Engineer: The binder covers an acid-rich surface of a putative nucleotidyltransferase from Betaproteobacteria, made of an exposed strand edge and the helices and loops around it.

The target sequence is: MRVLRALCTDGAPQSAPRLAAMAGLTPPGTRGVLEPLVRQRLVKVHGSGRAQLYELDTRHPLASSLVDLFQGERRRWEELVESIRGALVHDDAITAAWLYGSVARGHDSPDSDLDLALLVETHGVADRVREALMPLEDAQQIRISLTALTKQELLALPEGDRWWTEVVRDGRVLKGAAPDQARRRLGSATP

The starting 65-residue minibinder is: MVHDVVLPRESPRGRALLEVLREARRRYGIRGTTVYILLDGTIPVKIYIPREKFEALMREVERRA

This is the structural model for those sequences.
């Protein structure tokens, strides 16, 4: 599924190493998936040797159905993100909110949790958000792992904090500034 | 049911808890979690989980610690 998703969501032919990176697979694992797909004529290959590029064969009877499946996944993802944003955007006690982790990077499975980080005025805000998210989690059949901190707690994180590094690397902004910008602003504005 | 656990963030038990929560949520029937990162270096965690499965979760945390 992950290799097919990569082929169906990017319209350009791709090398096996790039498909492996996009799919979060090893190069041998990716070739093991590609070879049967080429044999079944679902995937076509261009070039030879290390210059081989792969793409979905749009003439295959299943090609349009696969494209529709993964386009539907993308639409559901964006609708989910907007639903989460809508639960957060009107709460002024939430200074910033970020989606991060493997799901935000697109390395998801149907069972993967969403990682959500909140910069909040008080910890009680996070309790309120936890409860507000439960109906959405039930309706969308997802689970959200919530990590919260205050402005002082963000400033106090050590340099190279592993969790914060992940948030900065992967953080999709739902509210407020981007993660590194939010932290920098707090450092310059501290009373 | 919600259970509250407070552990030092930079401790074997604190690290083990966070690992289990990211890796094995479905195995323990975890409905949701909230992690707080406190100034005193602790992590309070609220875990929405059935009581009997919470005991199994904490046994796994101790095993990994």
């Amino acid at each position: 599924m992950r290799v097919l998703r990569a082929l169906c969501t990017d319209g350009a032919p791709q090398s096996a190493p790039r498909l492996a990176a996009m799919a979060g697979l090893t190069p041998p694992g990716t070739r093991g998936v590609l070879e049967p797909l080429v044999r079944q004529r679902l995937v076509k290959v261009h070039g030879s040797g290390r210059a081989q590029l792969y793409e979905l064969d749009t003439r295959h009877p299943l090609a349009s159905s696969l494209v529709d499946l993964f386009q539907g996944e993308r639409r559901r993802w964006e609708e989910l993100v907007e639903s989460i944003r809508g639960a957060l955007v009107h709460d002024d006690a939430i200074t910033a909110a970020w989606l991060y982790g493997s799901v935000a990077r697109g390395h998801d499975s149907p069972d993967s949790d969403l990682d959500l980080a909140l910069l909040v005025e008080t910890h009680g805000v996070a309790d309120r958000v936890r409860e507000a998210l439960m109906p959405l989690e039930d309706a969308q059949q997802i689970r959200i792992s919530l990590t919260a901190l205050t402005k002082q707690e963000l400033l106090a994180l050590p340099e190279g904090d592993r969790w914060w590094t992940e948030v900065v690397r992967d953080g999709r902004v739902l509210k407020g500034a981007a993660p590194d910008q939010a932290r920098r602003r707090l450092g310059s504005a501290t009373p | 049911m919600v259970h509250d656990v407070v552990l030092p963030r930079e401790s074997p038990r604190g690290r083990a808890l966070l690992e289990v929560l990211r890796e094995a949520r479905r195995r323990y029937g975890i409905r949701g979690t909230t992690v707080y990162i406190l100034l005193d270096g602790t992590i309070p965690v609220k875990i929405y989980i059935p009581r009997e499965k919470f005991e199994a979760l904490m046994r796994e945390v101790e095993r990994r610690a």

How does it sit there?

Analyst: Its second strand pairs with the target's strand at Leu146 and Ala148, while its first helix faces a group of acidic residues. All the structures, and every verdict on whether binding rises, falls or holds, are computed rather than measured.

Engineer: The first round makes the binder mutations Arg26Gln and Ile37Val. Arg26 forms a salt bridge with target Asp111. Ile37 rests against target Thr147 and Trp163 and pairs backbones with Ala148. Would this be predicted to mature affinity?

Analyst: No, predicted affinity erodes sharply, and the variant has no reliable placement. Losing a charge and shortening a hydrophobic side chain could each contribute.

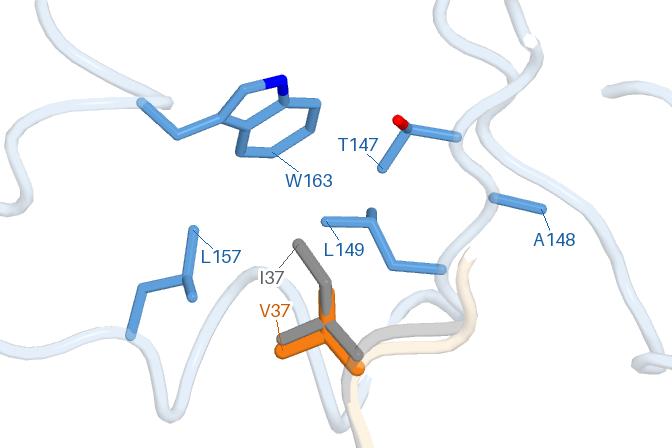
Ile37Val near target Thr147, Ala148, Leu149 and Trp163, with the old side chain gray, the new one orange and target residues blue. Here and below, any dashes link polar atoms that lie close in one sampled model; the discussion ignores those that don't recur across predictions.

Engineer: Next is Ile37His alone, at that same spot beside target Thr147 and Trp163. Which way does predicted binding move?

Analyst: Downward. His37 still meets Trp163 but loses Thr147 and the backbone pairing with Ala148. A flat, polar ring probably fits this greasy site poorly.

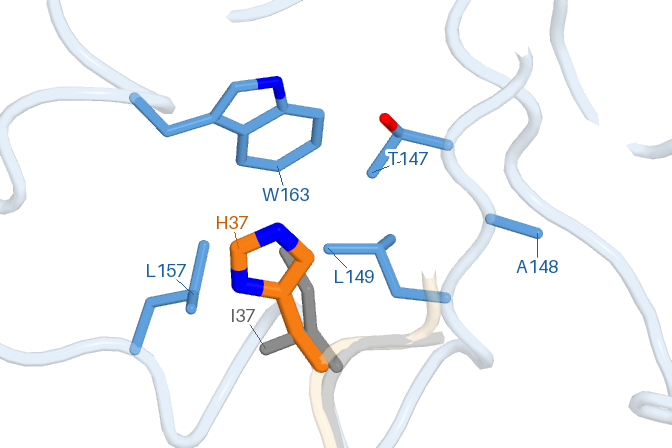
Ile37His beside target Thr147, Ala148 and Trp163.

Engineer: Now Arg22Val with Tyr48Val. Arg22 bridges to target Asp115 and Glu166, while Tyr48 lies against target Arg130 and Met134 and hydrogen-bonds to Glu131. Is this variant expected to bind less well than the current lead?

Analyst: Yes, far less well, with no dependable docking. Valine supplies neither arginine's charge nor tyrosine's broad face, though I can't apportion the loss.

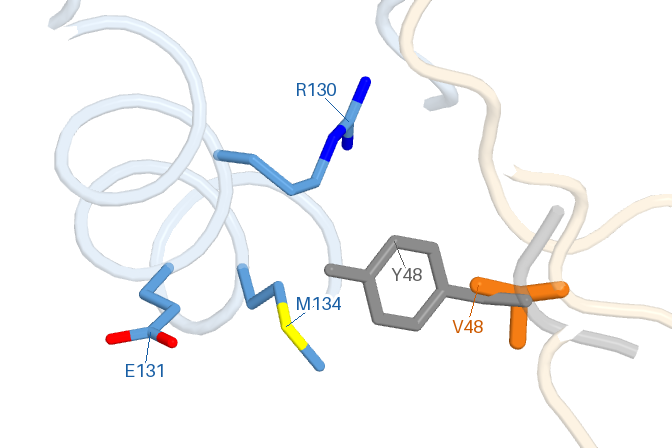
Tyr48Val near target Arg130, Glu131 and Met134.

Engineer: Take Ile37Met with Leu38Lys. Ile37 sits on target Thr147 and Trp163, and Leu38 only grazes target His123 and Glu153. Does the pair count as affinity-maturing in the model?

Analyst: No, predicted affinity stays about flat, so the starting design remains the current lead. Met37 keeps isoleucine's contacts, reaches target Leu149 and makes a backbone hydrogen bond to His123, which Lys38 also leans on. Binder Arg22 loses its bridge to Asp115, so gains and losses may cancel.

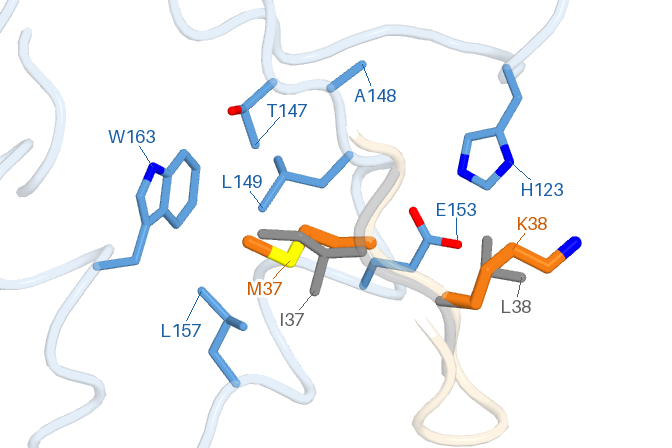
Ile37Met and Leu38Lys among target His123, Thr147, Leu149, Glu153 and Trp163.

Engineer: This round combines Thr34Asn with Ile37His. Thr34 touches target Leu146, and Ile37 has its Thr147, Ala148 and Trp163 contacts. Where does modelled binding go?

Analyst: Steeply downward, and the binder's position becomes uncertain. The drop exceeds that of Ile37His alone, so altering both sites may unsettle the paired strand. That doesn't tell us how Asn34 behaves with isoleucine in place.

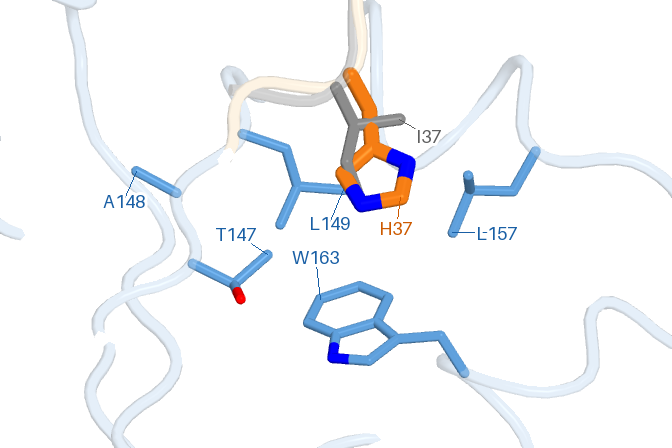
Ile37His with target Thr147, Ala148, Leu149 and Trp163.

Engineer: Then Arg25Tyr with Leu39Val. Arg25 forms a salt bridge with target Asp113 and a hydrogen bond to Ser145, and Leu39 lies against target Gln152 and Glu153. Would predicted binding be weaker than the current lead's?

Analyst: Yes, much weaker, with no trustworthy arrangement of the complex. Tyrosine can't replace the charge facing Asp113, and valine has less reach than leucine. Either could matter.

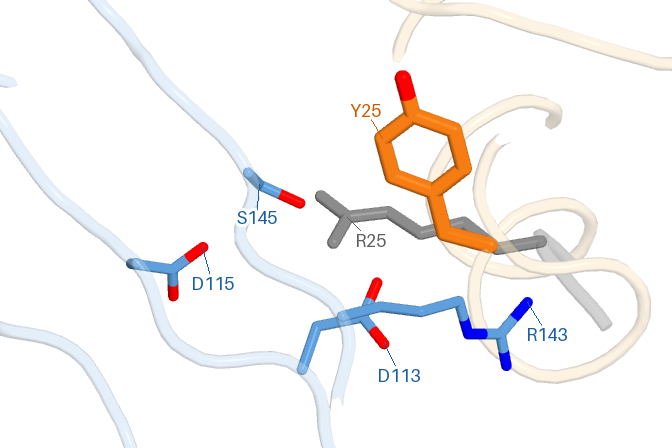
Arg25Tyr, laid onto the earlier design's pose, near target Asp113, Asp115 and Ser145.

Engineer: Consider Leu38Phe with Tyr48Trp. Leu38 brushes target His123 and Glu153, while Tyr48 covers Arg130 and Met134 and hydrogen-bonds to Glu131. Would the model call this affinity-maturing?

Analyst: Yes, predicted affinity matures, and both mutations enter the current lead. Phe38 settles against His123. Trp48 keeps Arg130 and Met134 but gives up the Glu131 bond, and binder Arg25 now also rests on target Ser145. Larger aromatic faces probably cover these helix side chains better, though neither mutation can take sole credit.

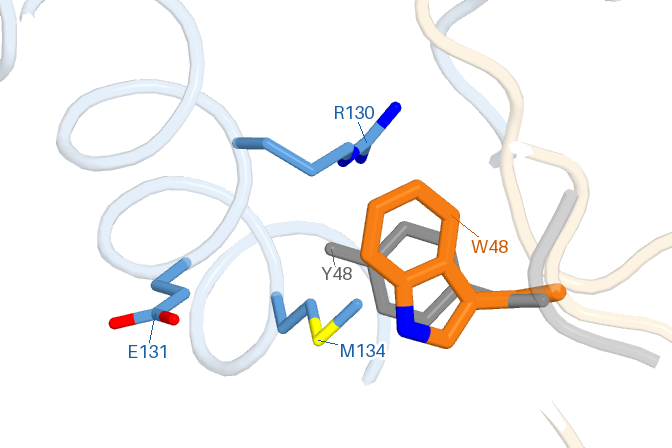
Tyr48Trp beside target Arg130, Glu131 and Met134.

Engineer: Next comes Lys46Ile. Lys46, on the binder's third strand, forms a salt bridge with target Asp127. In which direction does computed binding move?

Analyst: Far downward, and no convincing binding position emerges. As this is a lone mutation, the lysine evidently matters, probably because isoleucine leaves Asp127 without a countercharge.

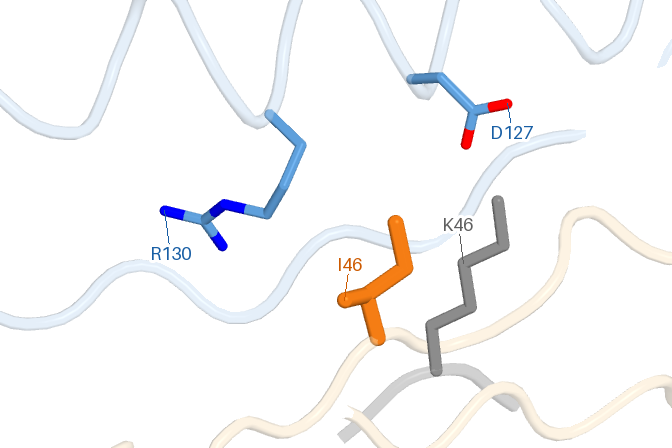
Lys46Ile, laid onto the earlier design's pose, near target Asp127 and Arg130.

Engineer: Now Arg26Glu with Arg31Ile. Arg26 bridges to target Asp111 and hydrogen-bonds to its backbone. Arg31 bridges to target Asp138 and touches Met134. Should we expect poorer binding than the current lead's?

Analyst: Yes, predicted binding is far poorer. Glu26 puts a negative charge near Asp111, Ile31 only skims target Arg143, and binder Arg25 no longer rests against Ser145. Lost salt bridges and added repulsion are the likely causes.

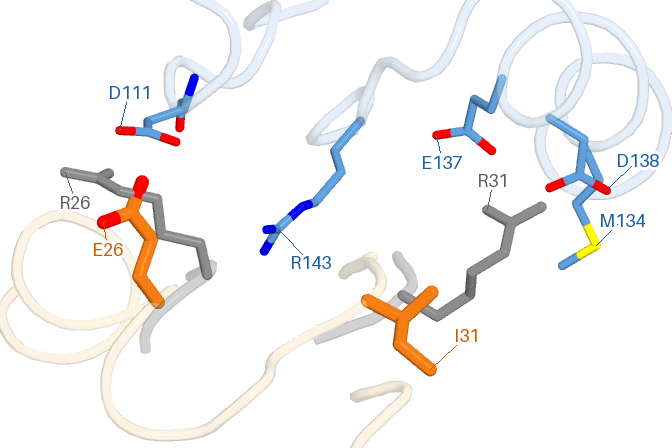
Arg31Ile and Arg26Glu among target Asp111, Met134, Asp138 and Arg143.

Engineer: What about Arg9Val with Arg31His? Arg9, in a loop, pairs with target Asp161, and Arg31 has its Asp138 bridge and Met134 contact. Is that predicted to mature affinity?

Analyst: No, predicted affinity erodes heavily, and the model can't place the binder with confidence. Valine is uncharged and histidine mostly so, which presumably deprives both aspartates of their partners.

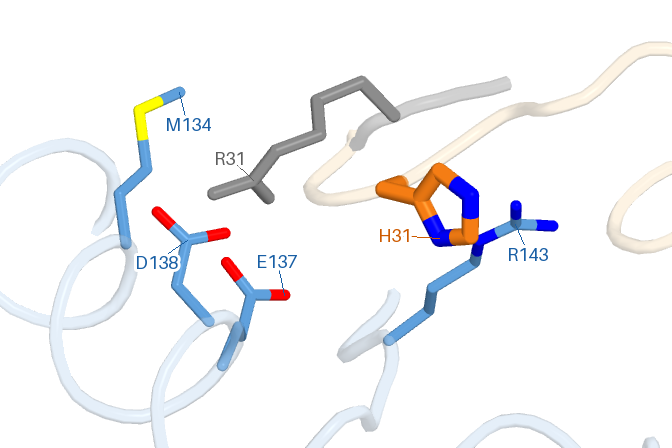
Arg31His, laid onto the earlier design's pose, near target Met134, Glu137, Asp138 and Arg143.

Engineer: This round has Arg22Glu and Arg25Lys. Arg22 bridges to target Asp115 and Glu166, and Arg25 engages target Asp113 and Ser145. Which way does modelled binding shift?

Analyst: Sharply downward, without a settled pose. Glu22 would face acids with a like charge. Lys25 stays positive but lacks arginine's broad hydrogen-bonding head, and this pair can't show whether lysine alone would do.

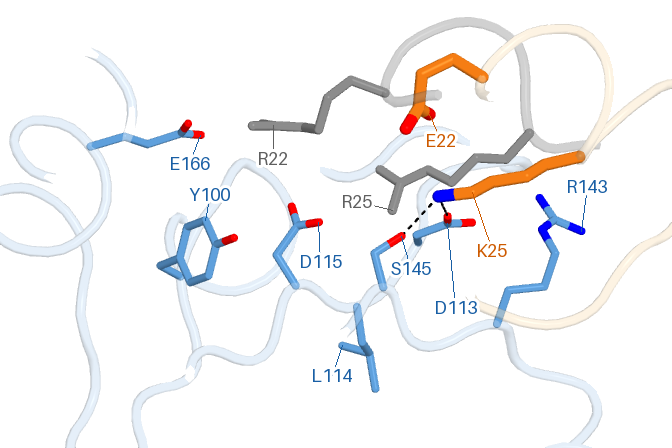
Arg25Lys and Arg22Glu near target Asp113, Asp115, Ser145 and Glu166.

Engineer: Here is Ile37Val by itself. In the current lead, Ile37 contacts target Thr147, Leu149 and Trp163 and pairs with Ala148. Would it bind less well in the prediction?

Analyst: Yes, predicted binding falls a long way. Val37 retains the backbone pairing and Leu149 but loses Thr147 and Trp163. Since the variant with methionine held level, the site seems to need reach as well as hydrophobicity.

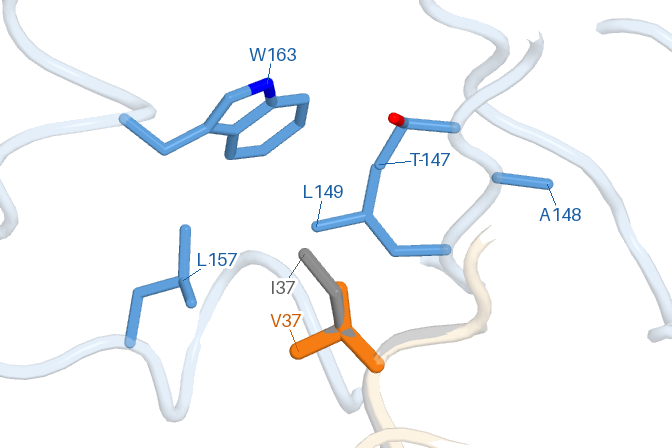
Ile37Val among target Thr147, Ala148, Leu149 and Trp163.

Engineer: Next, Arg22Gln with Leu39Val. Arg22 pairs with target Asp115 and Glu166, and Leu39 rests on target Gln152 and Glu153. Would these be affinity-maturing by prediction?

Analyst: No, computed affinity erodes badly. Gln22 finds no lasting partner, and Val39 shifts to Glu153 and Ala156. Binder Tyr36 gains contact with target Ala148, while Arg25 stops resting on Ser145. The missing charge is a plausible cause, but Val39 also appeared in an earlier losing pair.

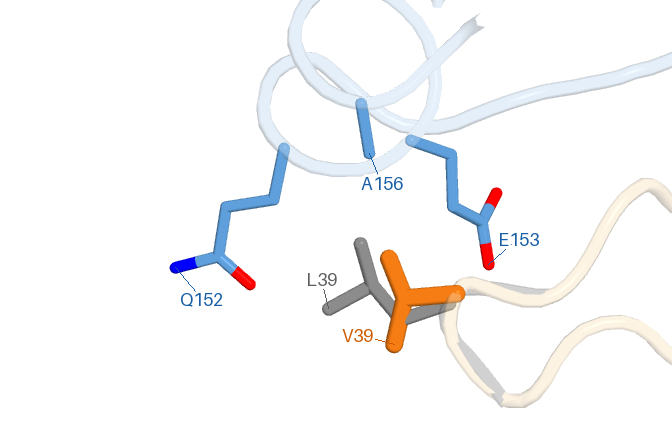
Leu39Val beside target Gln152, Glu153 and Ala156.

Engineer: Now Thr34Asn with Val35Thr. Thr34 touches target Leu146, while Val35 pairs backbones with Leu146 and Ala148 and lies against Thr147. Where does predicted binding head?

Analyst: Upward, and both mutations join the current lead. Asn34 keeps Leu146 and now touches and hydrogen-bonds to target Arg130, while Thr35 preserves valine's contacts. Binder Ile37 gains a backbone hydrogen bond to target His123, though Arg25 eases off Ser145. The Arg130 bond may help, but Asn34 fared badly alongside His37, so any benefit seems to depend on its neighbours.

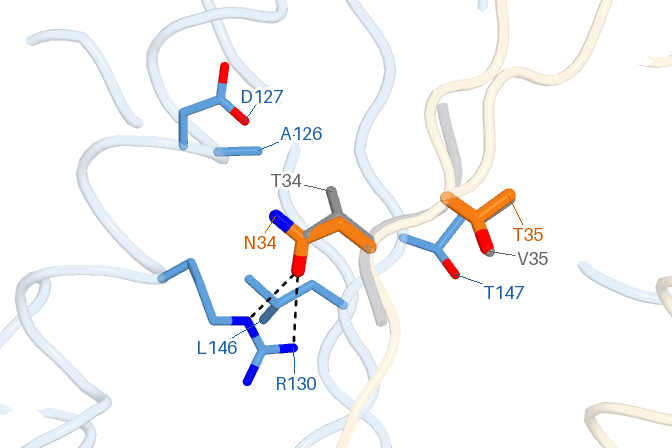
Val35Thr and Thr34Asn near target Ala126, Arg130, Leu146 and Thr147.

Engineer: Take Gly32Ala. Gly32 makes only glancing contact with target Arg130 and Ile144. Is the variant expected to bind less well than the current lead?

Analyst: No, it is predicted to bind better, and Ala32 is carried forward. It nestles against Arg130, where the added methyl probably fills a small gap and may also stiffen the strand. The gain comes despite binder Glu10 now lying near the like-charged target Asp161.

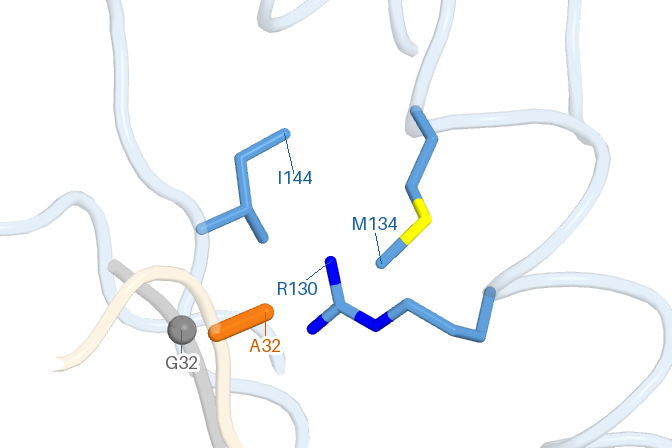
Gly32Ala near target Arg130, Met134 and Ile144.

Engineer: Then Tyr36Asp. Tyr36 lies against target His123 and Ala126 and hydrogen-bonds to Asp127. Would the model consider this affinity-maturing?

Analyst: No, predicted affinity erodes severely, and the docking becomes unreliable. Aspartate removes the ring and would bring negative charge close to Asp127, both likely costs.

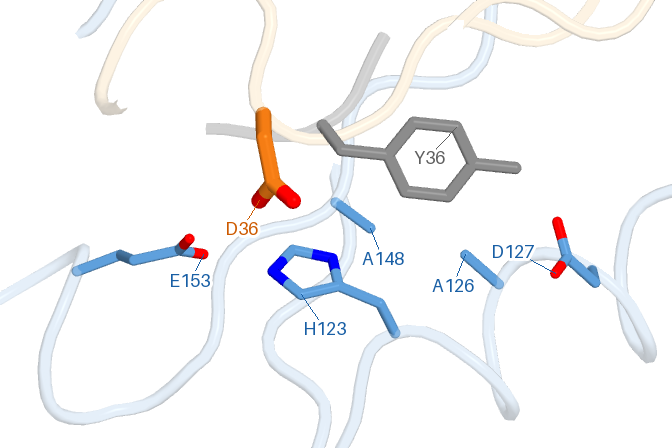
Tyr36Asp near target His123, Ala126 and Asp127.

Engineer: Which design comes out best overall?

Analyst: The one carrying Gly32Ala, Thr34Asn, Val35Thr, Leu38Phe and Tyr48Trp. It is predicted to bind far better than the start, with a confidently modelled interface.

Its sequence is: MVHDVVLPRESPRGRALLEVLREARRRYGIRATNTYIFLDGTIPVKIWIPREKFEALMREVERRA

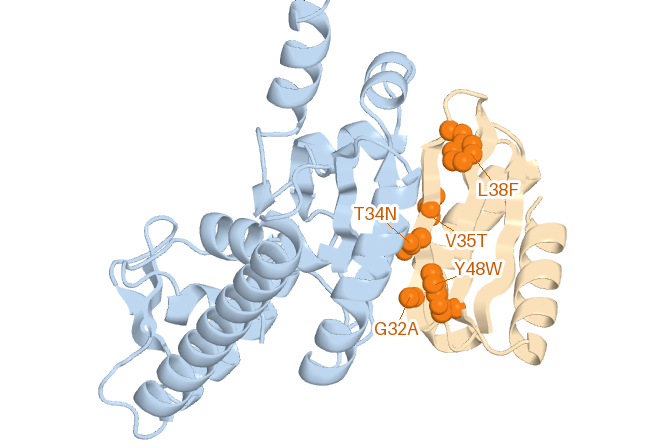
The whole final complex, with the target pale blue, the binder pale orange and side chains that differ from the start as orange spheres.

Engineer: So what does this target want from a binder?

Analyst: The predictions favor a strand that pairs with target Leu146 and Ala148 through binder positions 33, 35 and 37. Position 37 needs a hydrophobic side chain long enough to reach target Thr147 and Trp163, with isoleucine the retained choice. Along the target's helix, they favor Tyr36 against His123 and Ala126, and Ala32 against Arg130. Phe38 by His123 with Trp48 over Arg130 and Met134 is favored as a pair, as is Asn34 with Thr35.

Around that core, they favor positive charges facing the target's acids: binder Lys46 to Asp127, Arg9 to Asp161, Arg22 to Glu166, Arg25 to Asp113, Arg26 to Asp111 and Arg31 to Asp138. The evidence is clearest for Lys46, since the arginines changed only in paired mutations. The predictions argue against neutralizing or reversing those charges, putting aspartate at 36, or using valine or histidine at 37.